User: The target is a DUF6265 domain-containing protein from a Sphingomonadales bacterium. Where does my 94-residue minibinder sit on it?

Target: MMLRIATYVVAMGLAVPAFAQDVPADWLAGQWCAAPDAEERMTCETWRVEGAALTGVSESRAPDGTAKLLERMRISAEPGRLVFHADPEGQEGGDFYATGAQPARGIRFENRAHDYPQVVRYWREGELLMAEISLADGGKAMRWTFRRAGN

Starting binder: MKIPIIIILADSDEDAAKKYEEAKKEYLPESAGDIPDQIFEIPVDEDDPDAKALIYIWRLGDGDILFFIVLVNVSIDKLDEVLKEYAEMKKQRR

Computed backbone of the complex, before any changes:
Amino acid sequence: MMLRIATYVVAMGLAVPAFAQDVPADWLAGQWCAAPDAEERMTCETWRVEGAALTGVSESRAPDGTAKLLERMRISAEPGRLVFHADPEGQEGGDFYATGAQPARGIRFENRAHDYPQVVRYWREGELLMAEISLADGGKAMRWTFRRAGN
Amino acid sequence: MKIPIIIILADSDEDAAKKYEEAKKEYLPESAGDIPDQIFEIPVDEDDPDAKALIYIWRLGDGDILFFIVLVNVSIDKLDEVLKEYAEMKKQRR
């Protein structure tokens, strides 16, 4: 006869908050490389899960197996948003914010106070990982196409 | 290694998109992926956002590099300026 309120209380106690705040581990984590340039160097990004965050490293890899660090990156969750922390080698870094609804395999971080870039985007197109930086209106865009690295 | 460069002159974003798709059908080998390896948008005139260049880059299966350079509301004699800005933008980080 009576619906058990205690059952709903347990379910409510286990209710998971809206995970628009979850870092995009399922589609971003891994090792990713762009095609070699004319000097046979590849830009590669490695994204690892570390606790509730993702840490990223961007490198320029030479054919001889050496690598030059370009940028350290981190994606972390805060109440109501995700934060992209940029720490480029030899430059002052910055933070970019993702709020509201995001595509299933995409994310857009923004900071209009930044001179350039003001937007950092990542998304998947099939097996590819796409990355883009731009102004807030989409201008001065630069886009990379990455493939998952085998080793 | 060969670096073929296809230069496209367009009067609008819509015209540019049409001509770009036509150029892909004519010049992009079937073995290349449809999606470029890199894309750059090069502003040409700070006072005219409609004046820009788009640079699309493929690394082909044989090691050649194919460039499309789409000049939108930009005359071809601005190409050297476009290439200078492209070189500067390649240095950008997040």
């Amino acid at each position: 006869m009576m619906l058990r309120i205690a059952t709903y209380v347990v379910a409510m106690g286990l209710a998971v908050p809206a995970f628009a705040q979850d870092v995009p581990a399922d589609w971003l984590a891994g090792q990713w490389c762009a095609a070699p340039d004319a000097e046979e160097r590849m830009t590669c990004e490695t994204w690892r899960v570390e606790g509730a965050a993702l840490t990223g490293v961007s490198e320029s890899r030479a054919p001889d197996g050496t690598a030059k660090l370009l940028e350290r990156m981190r994606i972390s969750a805060e109440p109501g948003r995700l934060v992209f922390h940029a720490d480029p080698e030899g430059q002052e870094g910055g933070d970019f914010y993702a709020t509201g609804a995001q595509p299933a395999r995409g994310i857009r971080f923004e900071n209009r106070a930044h001179d350039y870039p003001q937007v950092v985007r990542y998304w998947r197109e099939g097996e590819l990982l796409m990355a883009e930086i731009s102004l807030a209106d989409g201008g001065k865009a630069m886009r990379w196409t990455f493939r998952r690295a085998g080793n | 290694m060969k670096i073929p460069i296809i230069i496209i002159l367009a009067d609008s974003d819509e015209d540019a998109a049409k001509k770009y798709e036509e150029a892909k059908k004519e010049y992009l080998p079937e073995s290349a992926g449809d999606i470029p390896d890199q894309i750059f948008e090069i502003p040409v005139d700070e006072d005219d956002p409609d004046a820009k260049a788009l640079i699309y880059i493929w690394r082909l299966g044989d090691g050649d590099i194919l460039f499309f350079i789409v000049l939108v509301n930009v005359s071809i004699d601005k190409l050297d300026e476009v290439l200078k800005e492209y070189a500067e933008m390649k240095k950008q980080r997040r």

Reply: The binder's second strand pairs with the target strand running from Ala141 to Thr145. Its last residue, Arg94, lies against target Phe84, Val120 and Ile133, forms salt bridges with Glu45 and Glu71, and hydrogen-bonds to Tyr122. All structures and outcomes here are computed predictions, not measurements. Each variant is compared with the reference, the best design so far.

User: Binder Ile65, in strand 4, touches target Ala38, and binder Met89, in helix 2, rests on target Lys140 and Met142. Which way would binding move with I65L/M89E?

Reply: Sharply downward, by prediction. No reliable binding pose emerges. Glutamate may be a poor substitute for methionine's nonpolar contact, though either mutation could be responsible.

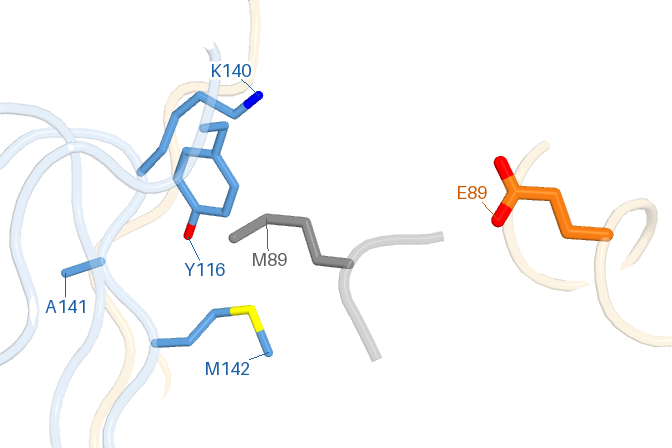
M89E overlaid on the reference pose, with the old side chain gray, the new one orange, and target Tyr116, Lys140 and Met142 blue. Only one of the repeated predictions is pictured each time, with dashes for its possible hydrogen bonds; some don't hold up in repeat predictions, and the text doesn't count them.

User: Binder Gln38, in strand 2, touches target Trp144, and Arg93 in the binder's tail meets target Leu70 and Pro88. Would Q38E/R93V give me a better binder?

Reply: No, a worse one is predicted. Glu38 keeps its contact, but Val93 has no steady partner, and binder Arg59 loses its salt bridge to target Glu40. Valine may lack the necessary reach.

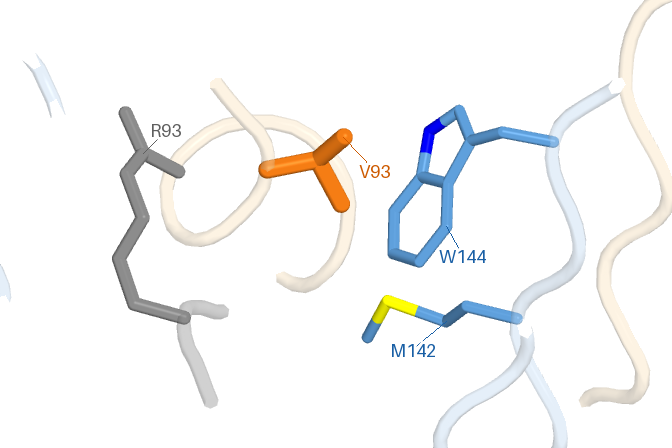
R93V near target Met142 and Trp144, with the reference overlaid on the new pose.

User: Binder Asp37 and Glu41 pair with the backbone of target Thr145 and Ala141, while the tail's Gln92 touches target Tyr116 and Met142. Is D37P/E41R/Q92S an improvement?

Reply: No, it is a large predicted step backward, with no dependable pose. Proline lacks a backbone amide hydrogen and could disrupt strand pairing, but its effect is not isolated.

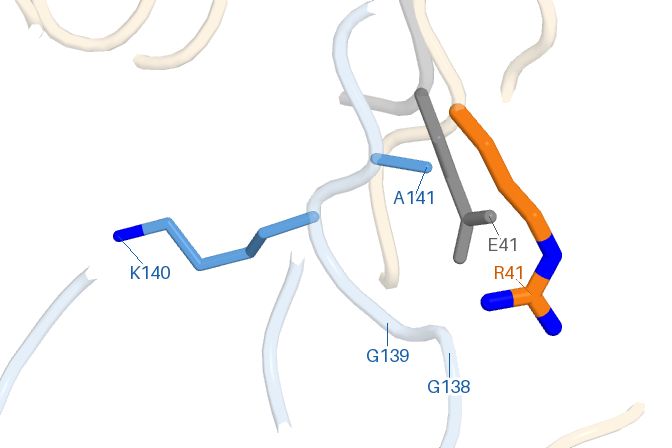
E41R beside target Gly139, Lys140 and Ala141.

User: Binder loop residue Pro36 hydrogen-bonds through its backbone to target Thr145. Would one anticipate weaker binding from P36R/R93L/R94E, which also replaces both target-contacting tail arginines?

Reply: Yes, much weaker binding is predicted, and the binder's placement becomes uncertain. One plausible cause is repulsion between Glu94 and target Glu45 and Glu71.

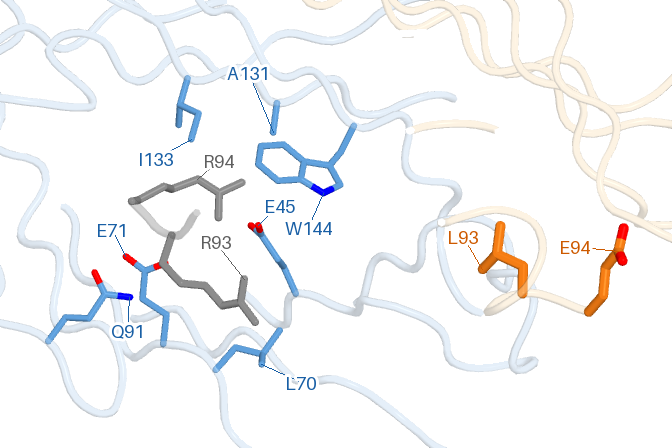
R93L/R94E overlaid on the reference pose, near target Glu45, Leu70 and Glu71.

User: Binder Ala17, in helix 1, has no steady target contact, while Glu41 lies against target Lys140 and Ala141. How would binding shift with A17R/E41D?

Reply: It is predicted to strengthen, so this becomes the reference. Asp41 keeps the backbone pairing but leaves target Lys140, Arg17 makes no steady contact, and binder Arg94 loses its salt bridge to target Glu71. These contacts do not explain the gain.

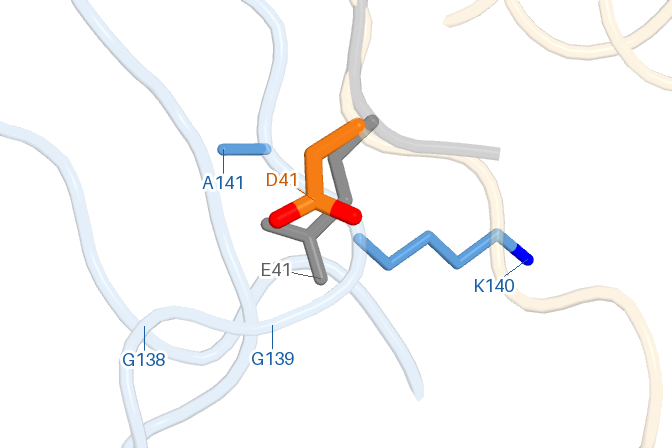
E41D beside target Gly139, Lys140 and Ala141.

User: Binder Asp37 pairs with target Thr145, Met89 sits by target Lys140, and Arg94 still bridges to target Glu45. Does D37P/M89K/R94Q undermine the reference?

Reply: Yes, severely in the prediction, leaving no trustworthy pose. Proline may break the pairing, lysine may repel target Lys140, and glutamine cannot form a salt bridge.

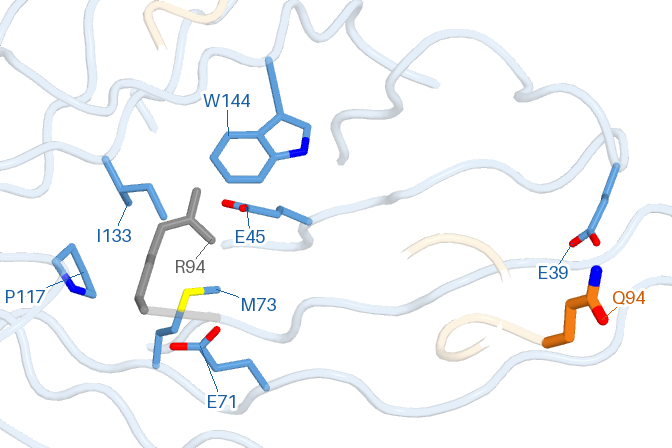
R94Q overlaid on the reference pose, near target Glu45, Glu71 and Met73.

User: In the binder's loops, Ile3 grazes target Ala38 and Ile35 touches target Glu125, Leu128 and Met130. Asp41 pairs with target Ala141. Where would I3W/I35V/D41W take binding?

Reply: Far downward, as modelled. Trp3 remains marginal, Val35 retains only target Leu128, and Trp41 adds contacts with target Gly138, Gly139 and Lys140. Binder Arg59 loses its salt bridge. The losses may outweigh anything tryptophan adds.

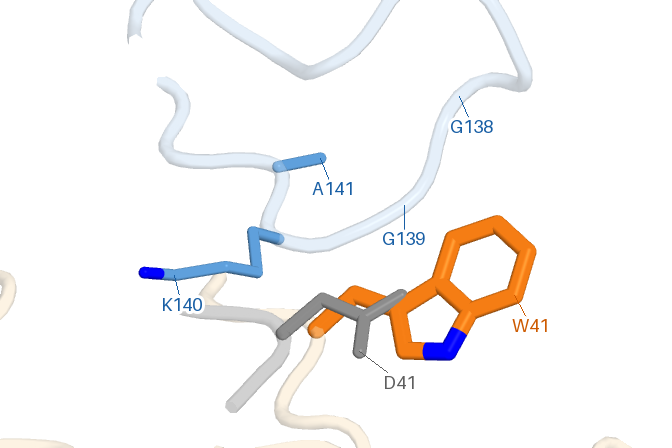
D41W beside target Gly138, Gly139, Lys140 and Ala141.

User: Besides Asp41's strand pairing, binder Lys90 in helix 2 brushes target Met142, and Gln92 now touches target Tyr116 and Ile133. Would D41K/K90I/Q92E give me a better binder?

Reply: No, a much worse one is expected, with no convincing pose. Lys41 might be unfavorable beside target Lys140, though the mutations cannot be separated here.

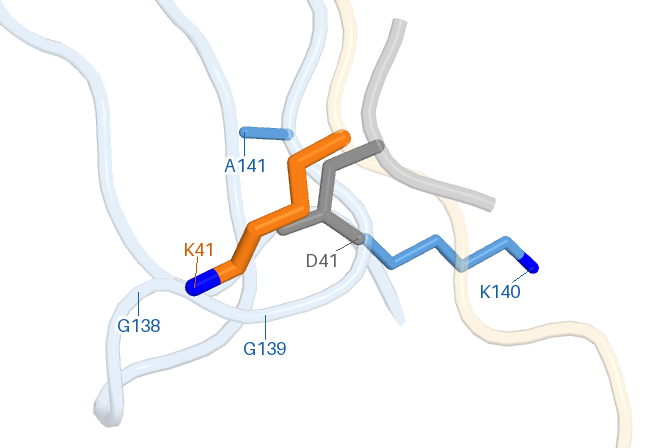
D41K overlaid on the reference pose, near target Lys140 and Ala141.

User: Binder Ile35 rests on the patch around target Leu128, and Asp37 touches target Ala35 and pairs with Thr145. Is I35Y/D37M an improvement?

Reply: No, it is predicted to be on par, so the reference stays. Tyr35 hydrogen-bonds to target Glu125 and keeps Leu128 but loses Met130. Met37 keeps the old contacts and reaches target Asp37. Backbone pairing probably matters more than the side chain there.

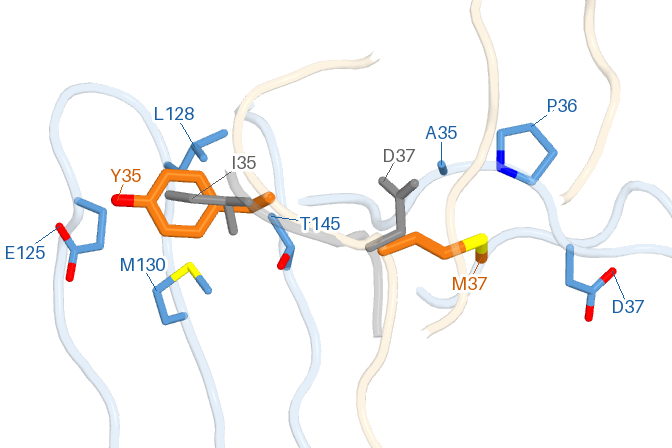
I35Y/D37M with target Ala35, Glu125, Leu128 and Thr145.

User: Binder Ile3 only skims target Ala38, while Gln92 meets target Tyr116 and Ile133. Should I anticipate weaker binding from I3V/Q92E?

Reply: No, comparable binding is predicted, and the reference is unchanged. Val3 has no steady contact, and Glu92 keeps only target Tyr116, suggesting that the lost contacts contribute little.

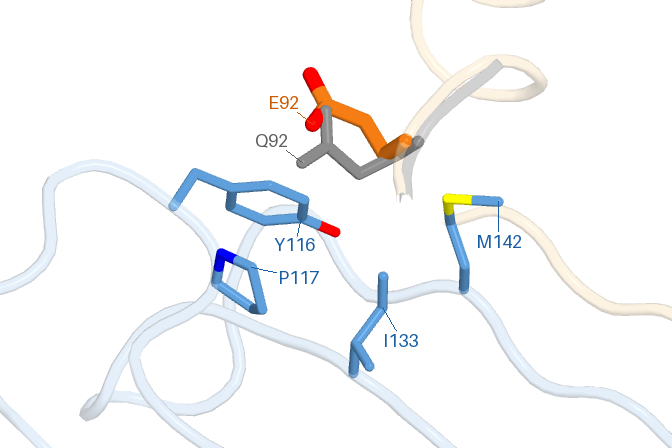
Q92E near target Tyr116, Ile133 and Met142.

User: Binder Gln92 leans on target Tyr116 and Ile133, and Arg93 on target Leu70 and Pro88. How would binding shift with Q92D/R93M?

Reply: It is predicted to weaken greatly. Asp92 scarcely reaches target Met142, and Met93 moves to target Trp144. Binder Arg94 regains its salt bridge to target Glu71 but loses its backbone hydrogen bond there. The tail appears to settle less favorably.

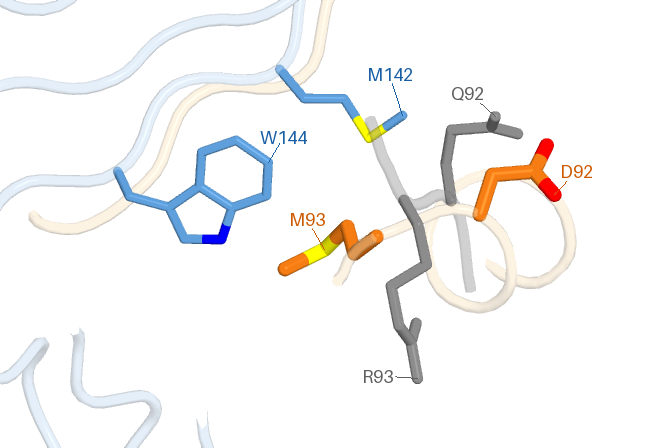
Q92D/R93M near target Met142 and Trp144, with the reference overlaid on the new pose.

User: In binder strand 2, Ile39 pairs with and lies against target Arg143, and Pro43 touches target Lys140. Binder Met89 covers target Lys140 and Met142. Does I39R/P43Y/M89F undermine the reference?

Reply: Yes, predicted binding falls steeply. Tyr43 keeps its contact and Phe89 adds target Tyr116, but Arg39, although still paired, puts a positive charge beside target Arg143. Repulsion is a plausible contributor.

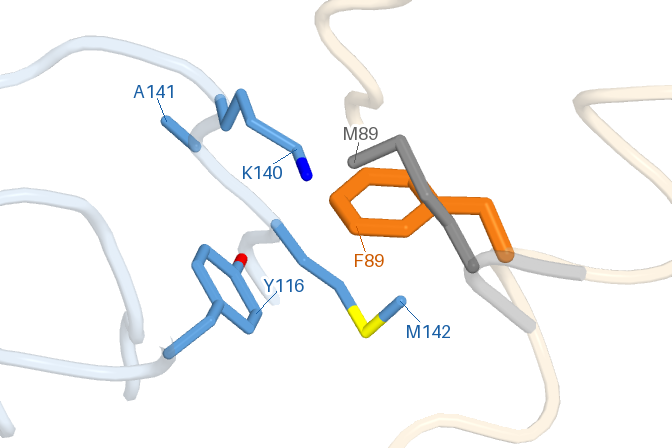
M89F near target Tyr116, Lys140 and Met142.

User: Binder Phe40, in strand 2, touches target Met142, and Asp41 pairs with target Ala141. Which way would binding move with F40L/D41V?

Reply: It stays about flat in the prediction, so neither is carried forward. Both residues keep those contacts. Leucine apparently supplies enough nonpolar surface, and backbone pairing needs no acidic side chain.

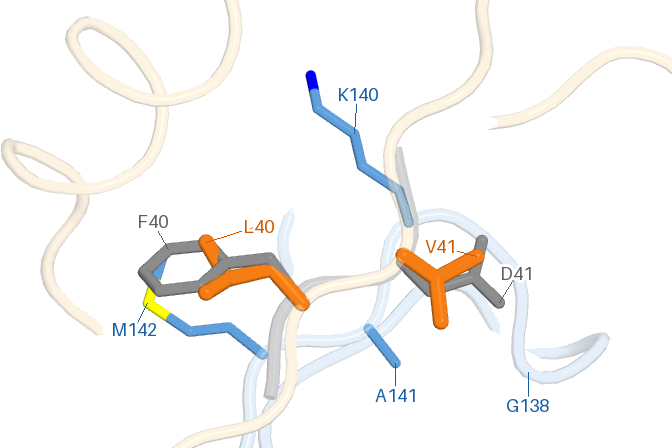
F40L/D41V beside target Lys140, Ala141 and Met142.

User: Binder Asp37 meets target Ala35 and Thr145, and Arg93 meets target Leu70 and Pro88. Would D37M/R93S give me a better binder?

Reply: No, a far worse one is predicted, without a reliable pose. Since D37M is tolerated alongside I35Y, suspicion falls on serine, probably too short to replace arginine.

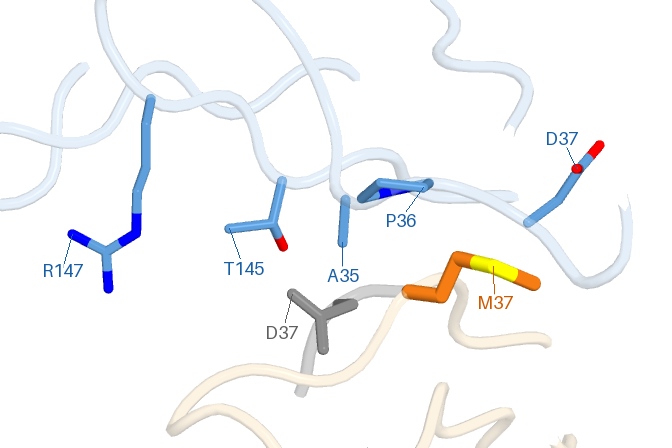
D37M near target Ala35, Asp37 and Thr145.

User: Starting from those same contacts, is D37M/R93N an improvement?

Reply: No, it is a predicted step backward. Met37 stays paired, but Asn93 touches only target Pro88, and binder Ile35 loses target Glu125. Shortening residue 93 again seems costly.

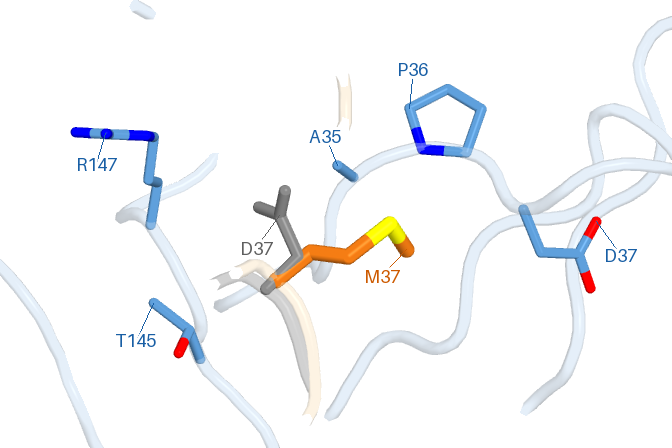
D37M with target Ala35, Pro36, Asp37 and Thr145.

User: Binder Ile39 lies against target Arg143, Ala87 in helix 2 has no steady contact, and Gln92 touches target Tyr116 and Ile133. Would one anticipate weaker binding from I39Y/A87E/Q92A?

Reply: No, better binding is predicted, and this becomes the reference. Tyr39 keeps the pairing and side-chain contact, Glu87 has no steady partner, and Ala92 only grazes the target. Binder Arg93 now touches target Glu71, and Arg94 regains its salt bridge there. An aromatic ring may suit target Arg143, or alanine may let the tail settle, but neither effect is isolated.

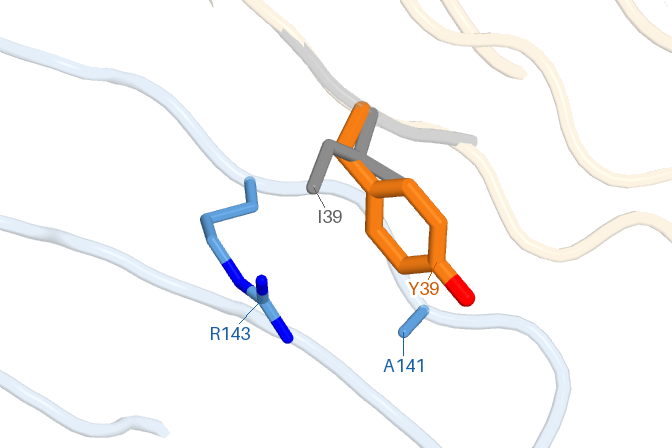
I39Y beside target Ala141 and Arg143.

User: Binder Tyr39 rests on target Arg143, Met89 touches target Lys140, and Arg94 bridges target Glu45 and Glu71. Does Y39W/M89L/R94D undermine the reference?

Reply: Yes, the predicted loss is large, and no credible pose remains. Aspartate would bring negative charge to an acidic pocket, a likely cause, although the other mutations may contribute.

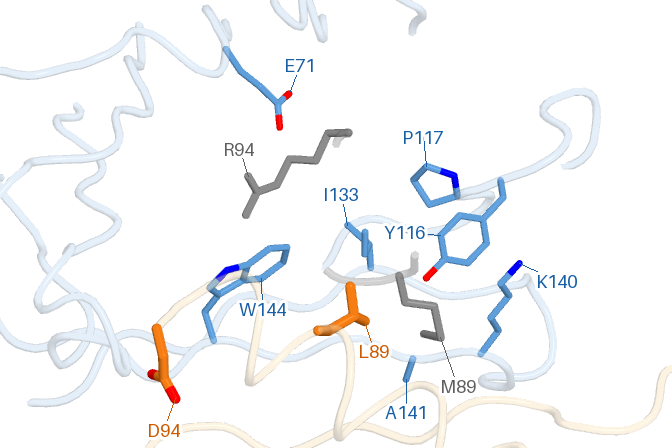
M89L/R94D overlaid on the reference pose, near target Glu71, Tyr116 and Lys140.

User: Which design is best overall, and what does this target want?

Reply: The best predicted design carries A17R/I39Y/E41D/A87E/Q92A: MKIPIIIILADSDEDARKKYEEAKKEYLPESAGDIPDQYFDIPVDEDDPDAKALIYIWRLGDGDILFFIVLVNVSIDKLDEVLKEYEEMKKARR

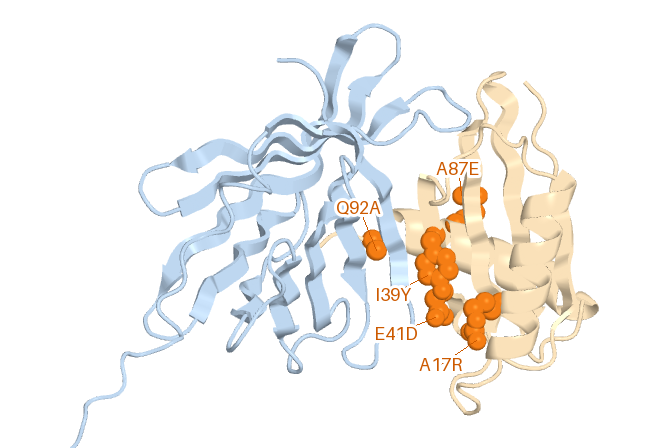
The final complex, with the target pale blue, the binder pale orange and the mutated side chains as orange spheres.

The predictions favor a binder strand whose residues 37, 39 and 41 pair with target Thr145, Arg143 and Ala141. Tyrosine suits position 39, while 37 accepts aspartate or methionine, and 41 aspartate or valine. Nonpolar contacts flank the pairing: isoleucine or tyrosine at binder 35, phenylalanine or leucine at 40, and methionine at 89.

They also favor keeping both tail arginines: Arg93 against target Leu70 and Pro88, and Arg94 in the pocket lined by target Glu45, Glu71, Phe84 and Tyr122. Binder position 92 can be as small as alanine.

The predictions discourage proline at binder 37, arginine at 39, positive charge or tryptophan at 41, and replacing Met89, Arg93 or Arg94. Every variant combines mutations, so these single-position preferences remain inferences.